The target is a SAUR family protein from Pentapetalae.

Target sequence: MPKKVELEGRSRAPKGHFVVYVGNEMKRFVVPTSYLKSPIFQQLLDKAAEEFGFDNQNGIVLPCDESTFNRLTAFLAKHHS

Starting nanobody, numbered sequentially along the chain: DVQLVESGGGLVHPGGSLRLSCAASGRTSSIRAMGWFRQAPGKDREFVAAILLRYDITYYADSVQGRFTISRDNDKNSVYLQMNSLKPEDTAVYYCAARGLFLTIDSVGKVDYWGRGTQVTVSS

A model of the two together, with the target as the first chain:
């Protein structure tokens, strides 16, 4: 489960960004909304919808570990303009 | 099933503003994303803006970023598109769109439900 106390202090993600949770420890990441137009990121979101649904009120939970997520976001930051 | 009804289109001068509305009715509980697309004469229908309904996360086509704002009414299953600083190239039929089980709706192939469209004309 994400740590709600940290979310309250960070519930106001910068404009153009949103929060996702990753891994067994549900680590919080802030990512730009431009990733929502990236096909690779969309595939991860589609997988999350299939595995978890989005009705549980825990925010957006991605079905990947932190190392996989870090590699994905590094790729997107390098190749996404 | 799901019905989408757009309103708010019209004629406006360049630099002007319009606000489009889309009301969703029917089996709306399964809808995860809504958005707006547009189709200019002789062109393909293209993505404009989208909102992830449960999270109020919004994103936009590059051509409208900073000029258009999508928002929603939590009580009525309605979404709105505020269009500011309108240009002649924004002239199109604007379509409300919805998607059931998935969060992204940035291409025609992802859309499960379409509205009938509302005409926006930006002309001197």
């Amino acid at each position: 489960m994400p740590k709600k106390v940290e979310l309250e202090g960070r519930s106001r993600a910068p404009k153009g960004h949103f929060v996702v949770y990753v891994g067994n420890e549900m680590k919080r990441f802030v990512v730009p909304t431009s990733y929502l137009k990236s096909p690779i990121f969309q595939q991860l979101l589609d997988k999350a919808a299939e595995e978890f649904g989005f009705d549980n009120q825990n925010g957006i939970v991605l079905p990947c570990d932190e190392s996989t997520f870090n590699r994905l976001t590094a790729f997107l930051a390098k190749h996404h303009s | 099933d799901v019905q989408l009804v757009e309103s708010g289109g019209g004629l406006v001068h360049p630099g002007g503003s319009l606000r489009l509305s889309c009301a969703a009715s029917g089996r709306t509980s399964s809808i995860r994303a809504m958005g707006w697309f547009r189709q200019a004469p002789g062109k393909d229908r293209e993505f404009v803006a989208a909102i992830l309904l449960r999270y109020d996360i919004t994103y936009y086509a590059d051509s409208v970023q900073g000029r258009f704002t999508i928002s929603r009414d939590n009580d009525k299953n309605s979404v709105y598109l505020q269009m500011n600083s309108l240009k002649p190239e924004d002239t199109a039929v604007y379509y409300c769109a919805a998607r059931g089980l998935f969060l992204t709706i940035d291409s025609v192939g992802k859309v499960d439900y379409w509205g009938r469209g509302t005409q926006v004309t930006v002309s001197s």

All structures and effects on binding here are computed predictions, not measurements.

Changing the binder's tyrosine 55 to aspartate, leucine 101 to tyrosine and leucine 103 to valine would impair target recognition. True?

Result: True, predicted recognition falls sharply, with no reliable pose. Tyr55 had packed against target Phe54, Gly59 and Ile60, Leu103 against Phe54, and Leu101 had grazed Ala49. Lost hydrophobic cover may matter, but no substitution is isolated.

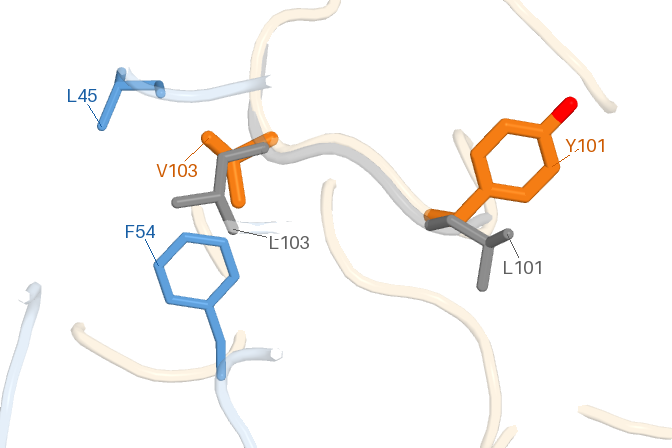
Leucine 101 to tyrosine and leucine 103 to valine on the earlier pose, by target Leu45 and Phe54 (old side chains gray, new orange, target blue). Only one of the repeated predictions is pictured each time, with dashes for its possible hydrogen bonds; the discussion ignores those that don't recur across predictions.

How does isoleucine 57 to phenylalanine, in the binder's CDR2, affect complex formation?

Result: Complex formation is predicted to be strongly disfavoured. Ile57 rests against target Phe18, whereas the variant cannot be placed reliably. Both side chains are hydrophobic, so the ring may simply be too bulky.

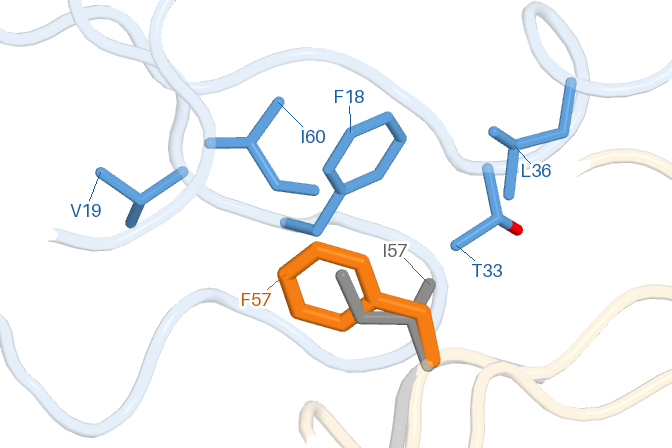
Isoleucine 57 to phenylalanine on the earlier pose, by target Phe18, Leu36 and Ile60.

Would aspartate 106 to asparagine, in the binder's CDR3, improve on the baseline?

Result: No, it is a predicted setback. The hydrogen bond to target Gln42 survives. Binder Arg99 gains a salt bridge to target Asp46, while binder Leu52 loses its packing against Leu36. Perhaps the negative charge helps near target Lys37.

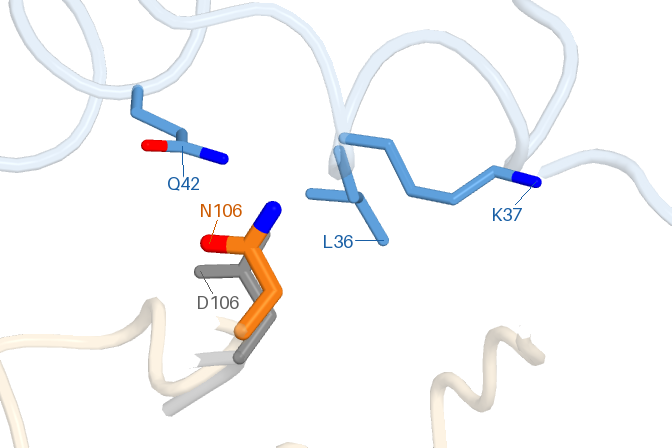
Aspartate 106 to asparagine, by target Leu36, Lys37 and Gln42.

Does the binder do better with tyrosine 55 to valine, leucine 103 to tyrosine and aspartate 106 to proline?

Result: No, predicted binding is far worse, with no dependable pose. Valine cannot reproduce Tyr55's side-chain hydrogen bonding near the target's Gly59 backbone, nor proline Asp106's near Gln42, and Leu103's contact with Phe54 is also altered. The blame cannot be divided.

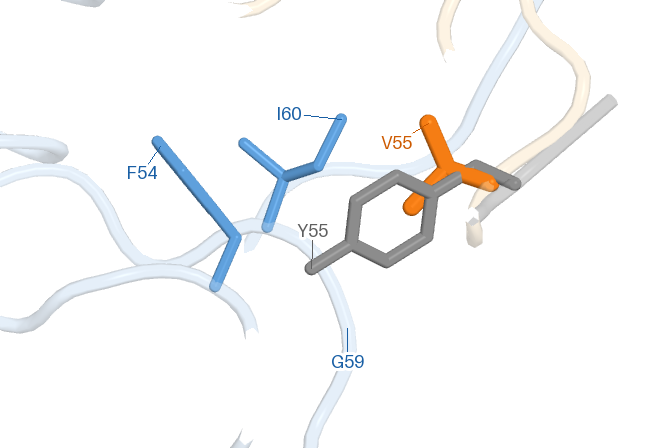
Tyrosine 55 to valine on the earlier pose, by target Phe54, Gly59 and Ile60.

Do leucine 101 to tyrosine, threonine 104 to leucine and lysine 110 to tyrosine in the binder damage the interface?

Result: Yes, predicted binding suffers badly, and placement becomes uncertain. Leu101 only brushed target Ala49, but Thr104 packed against Gln42 and Lys110 hydrogen-bonded to it. Bulkier replacements may crowd that polar site.

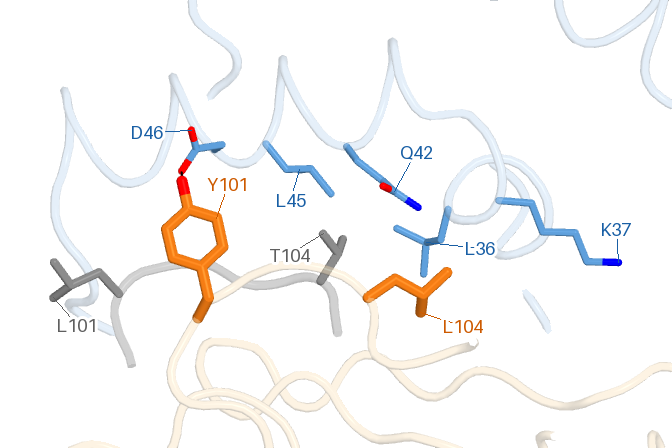
Threonine 104 to leucine and leucine 101 to tyrosine, by target Gln42, Leu45 and Asp46.

Aspartate 56 to lysine, in the binder's CDR2, would impair recognition. True?

Result: Not true; predicted recognition improves, and this variant becomes the baseline. Neither side chain contacts the target consistently, though binder Arg54 now packs against target Phe54. A positive charge may suit a loop that faces target Asp55, but direct contacts do not explain the gain.

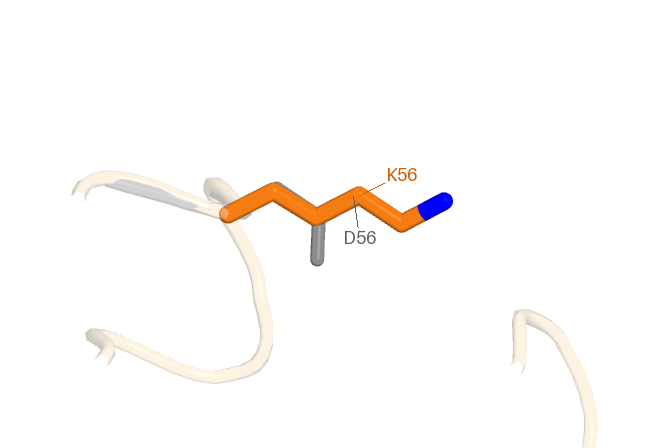
Aspartate 56 to lysine, with no target residue close enough to draw.

What does leucine 101 to lysine, in the binder's CDR3, do to complex formation?

Result: Complex formation is predicted to be favoured, and Lys101 joins the baseline. Leucine brushed target Ala49 and Phe54; lysine brushes Ala49 and Glu50. Attraction to the glutamate is plausible, although no salt bridge appears.

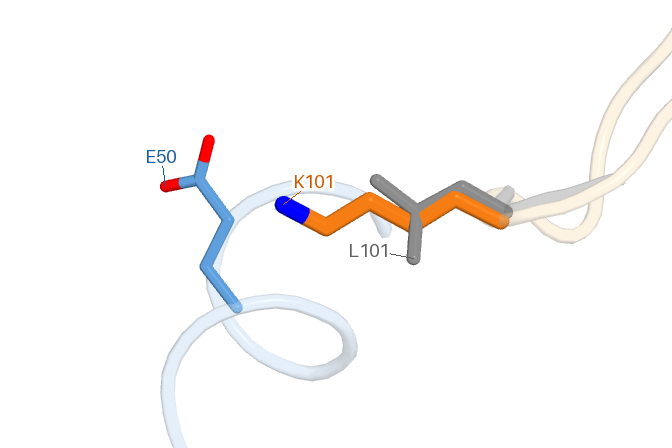
Leucine 101 to lysine, by target Glu50.

Would the binder's leucine 52 to isoleucine, leucine 103 to tryptophan and isoleucine 105 to leucine improve on the baseline?

Result: Yes, a predicted improvement, and all three carry forward. Leu103 packed only against target Phe54; Trp103 covers Leu45, Ala49, Phe54 and Ile60 and hydrogen-bonds to Phe54's backbone. Ile52 still grazes Leu36 but leaves Ile60, and position 105 makes no lasting contact.

Neighbours adjust too. Binder Arg32 gains packing against target Phe54, and Tyr59 against Thr33. Binder Tyr55 trades Phe54 for a hydrogen bond to Asn56's backbone, and Arg54 loses its bonds to the Phe54 and Gln57 backbones. The broad indole seems well suited to this hydrophobic patch, but it is not tested alone.

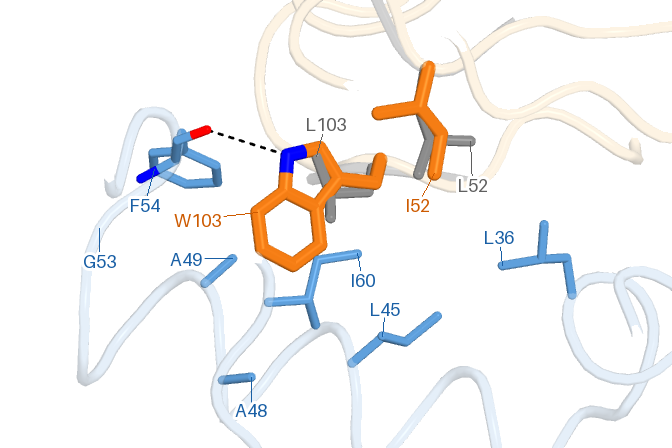
Leucine 103 to tryptophan and leucine 52 to isoleucine, by target Leu36, Leu45, Ala49, Phe54 and Ile60.

Does the binder do better with tyrosine 59 to threonine, phenylalanine 102 to leucine and aspartate 106 to glutamate?

Result: No, predicted binding drops steeply, and no trustworthy pose emerges. Tyr59 lay against target Thr33, Leu36 and Lys37, Phe102 against Asp46, Glu50 and Phe54, and Asp106 against Lys37 and Gln42. Removing both rings probably costs packing, though the lengthened acid may contribute.

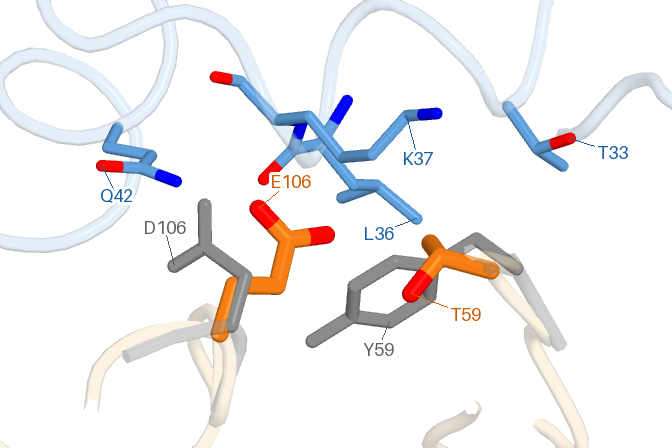
Aspartate 106 to glutamate and tyrosine 59 to threonine on the earlier pose, by target Thr33, Lys37 and Gln42.

Do phenylalanine 102 to tyrosine, threonine 104 to glycine and lysine 110 to glutamate in the binder damage the interface?

Result: Yes, predicted binding suffers heavily, and the binder shifts. Tyr102 leaves the site by target Asp46, Glu50 and Phe54 for Gln42 and the Leu36 backbone. Positions 104 and 110 both lose Gln42, and binder Arg32 switches its salt bridge from target Asp55 to Asp46. These new contacts apparently cannot replace the old.

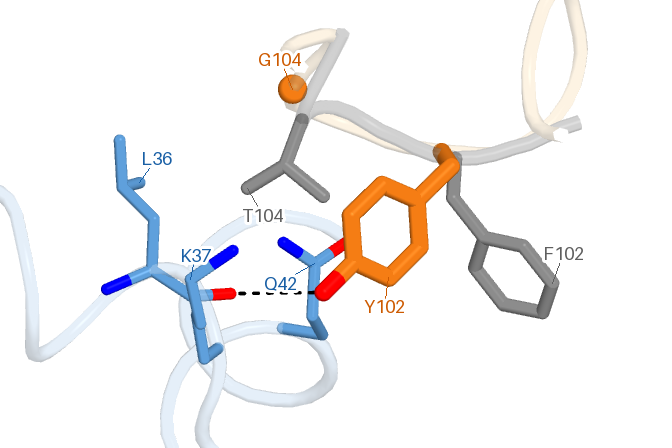
Phenylalanine 102 to tyrosine and threonine 104 to glycine, with the old binder on the new pose, by target Leu36, Lys37 and Gln42.

The binder's phenylalanine 102 to leucine, alone, would impair recognition. True?

Result: True, predicted recognition is greatly impaired, with no settled placement. Leucine is hydrophobic but presumably lacks the flat face that Phe102 lays against target Asp46, Glu50 and Phe54.

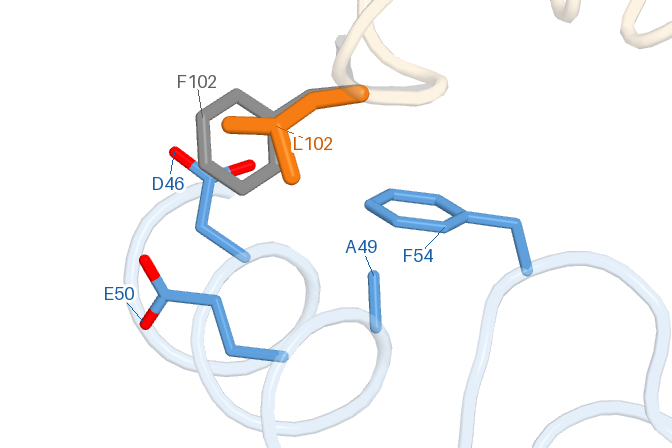
Phenylalanine 102 to leucine on the earlier pose, by target Asp46, Glu50 and Phe54.

How does the binder's phenylalanine 102 to tyrosine, alone, affect complex formation?

Result: Complex formation is predicted to be strongly disfavoured, with no credible pose. An aromatic ring is thus not enough. The added hydroxyl may lack room or a partner among target Asp46, Glu50 and Phe54.

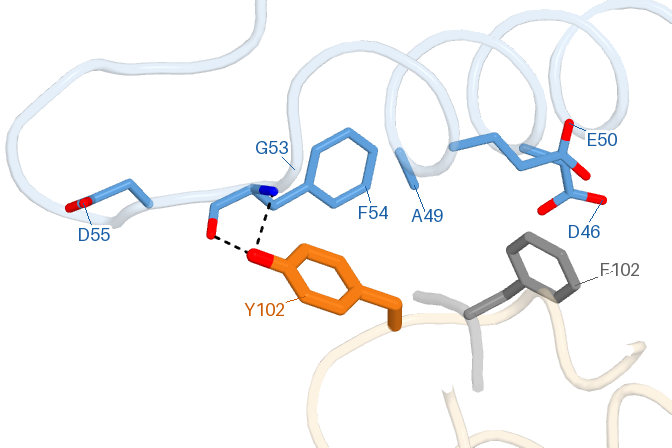
Phenylalanine 102 to tyrosine, by target Asp46, Glu50 and Phe54.

Would the binder's isoleucine 57 to threonine, tyrosine 59 to isoleucine and phenylalanine 102 to tryptophan improve on the baseline?

Result: No, it is a large predicted setback, and the pose is unresolved. Threonine brings polarity to target Phe18, isoleucine removes the ring beside Leu36 and Lys37, and tryptophan enlarges an apparently shape-sensitive contact. Any could be responsible.

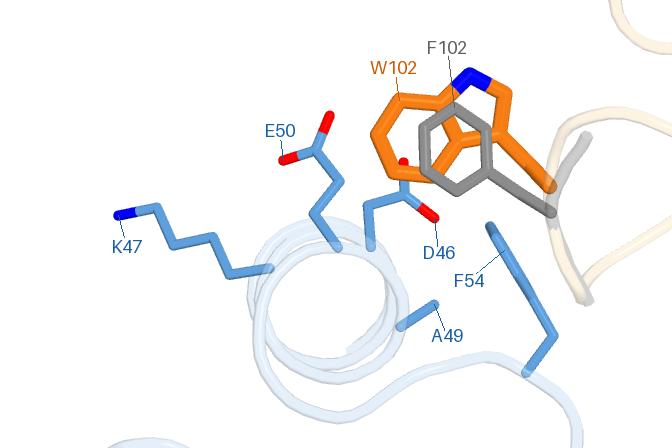
Phenylalanine 102 to tryptophan on the earlier pose, by target Asp46, Glu50 and Phe54.

Does the binder do better with tyrosine 59 to aspartate, in CDR2?

Result: No, predicted binding is much worse, with no reliable docking. Aspartate might seem a partner for target Lys37, but Tyr59's packing across Thr33, Leu36 and Lys37 appears to matter more than charge.

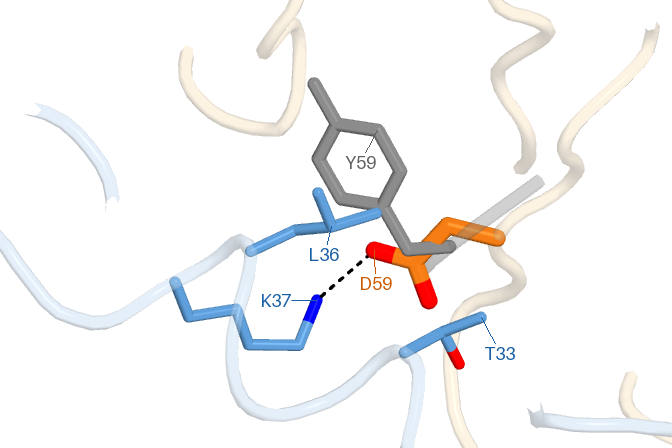
Tyrosine 59 to aspartate, by target Thr33, Leu36 and Lys37.

Does threonine 104 to serine, in the binder's CDR3, damage the interface?

Result: Yes, predicted binding suffers. Both residues pack against target Gln42, so the contacts leave this unexplained. Threonine's methyl may fill space or steady the loop.

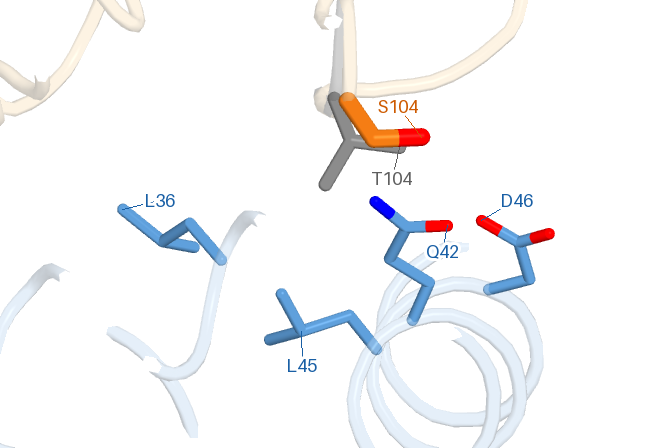
Threonine 104 to serine, by target Gln42, Leu45 and Asp46.

Changing the binder's arginine 54 to tyrosine, tyrosine 55 to asparagine and aspartate 106 to tyrosine would impair recognition. True?

Result: True, predicted recognition falls sharply, leaving no dependable pose. Arg54 had engaged target Asp55, Tyr55 had met Asn56, Gly59 and Ile60, and Asp106 had held Lys37 and Gln42. Two charges and a packed ring go together, so the cause is uncertain.

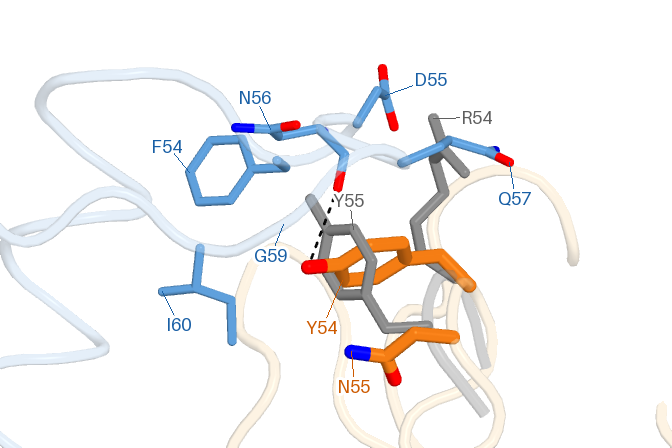
Arginine 54 to tyrosine and tyrosine 55 to asparagine on the earlier pose, by target Asp55, Asn56, Gly59 and Ile60.

The best design carries Ile52, Lys56, Lys101, Trp103 and Leu105. It is predicted to bind far better than the starting nanobody, with a confidently modelled interface.

Final sequence: DVQLVESGGGLVHPGGSLRLSCAASGRTSSIRAMGWFRQAPGKDREFVAAIILRYKITYYADSVQGRFTISRDNDKNSVYLQMNSLKPEDTAVYYCAARGKFWTLDSVGKVDYWGRGTQVTVSS

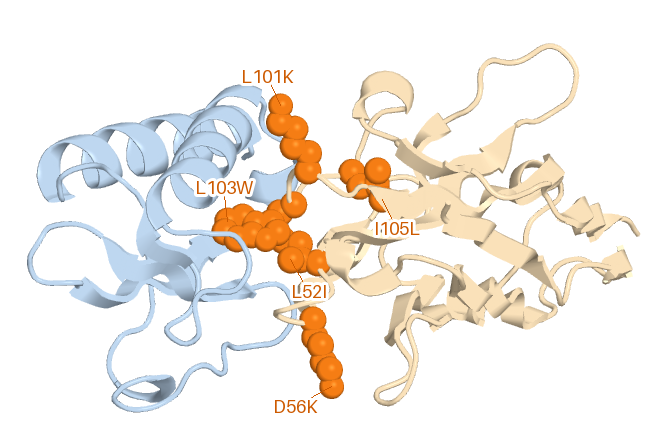
The final complex, with target pale blue, binder pale orange and side chains that differ from the start as orange spheres.

The predictions favour a binder with closely fitted rings: Phe102 against target Asp46, Glu50 and Phe54, Tyr59 across Thr33, Leu36 and Lys37, and Ile57's compact aliphatic chain beside them at Phe18. Trp103 over target Leu45, Ala49, Phe54 and Ile60, and Tyr55 at Gly59 and Ile60, also look valuable, though neither is tested alone.

Around this core, they favour lysines at binder positions 56 and 101, and Thr104 and Asp106 at target Gln42. Binder Lys110 also bonds to Gln42, Arg32 and Arg54 engage target Asp55, and framework Tyr60 and Asp62 hold Lys37. The predictions argue against replacing binder Phe102, enlarging Ile57, making position 59 small and acidic, trimming Thr104 or neutralising Asp106.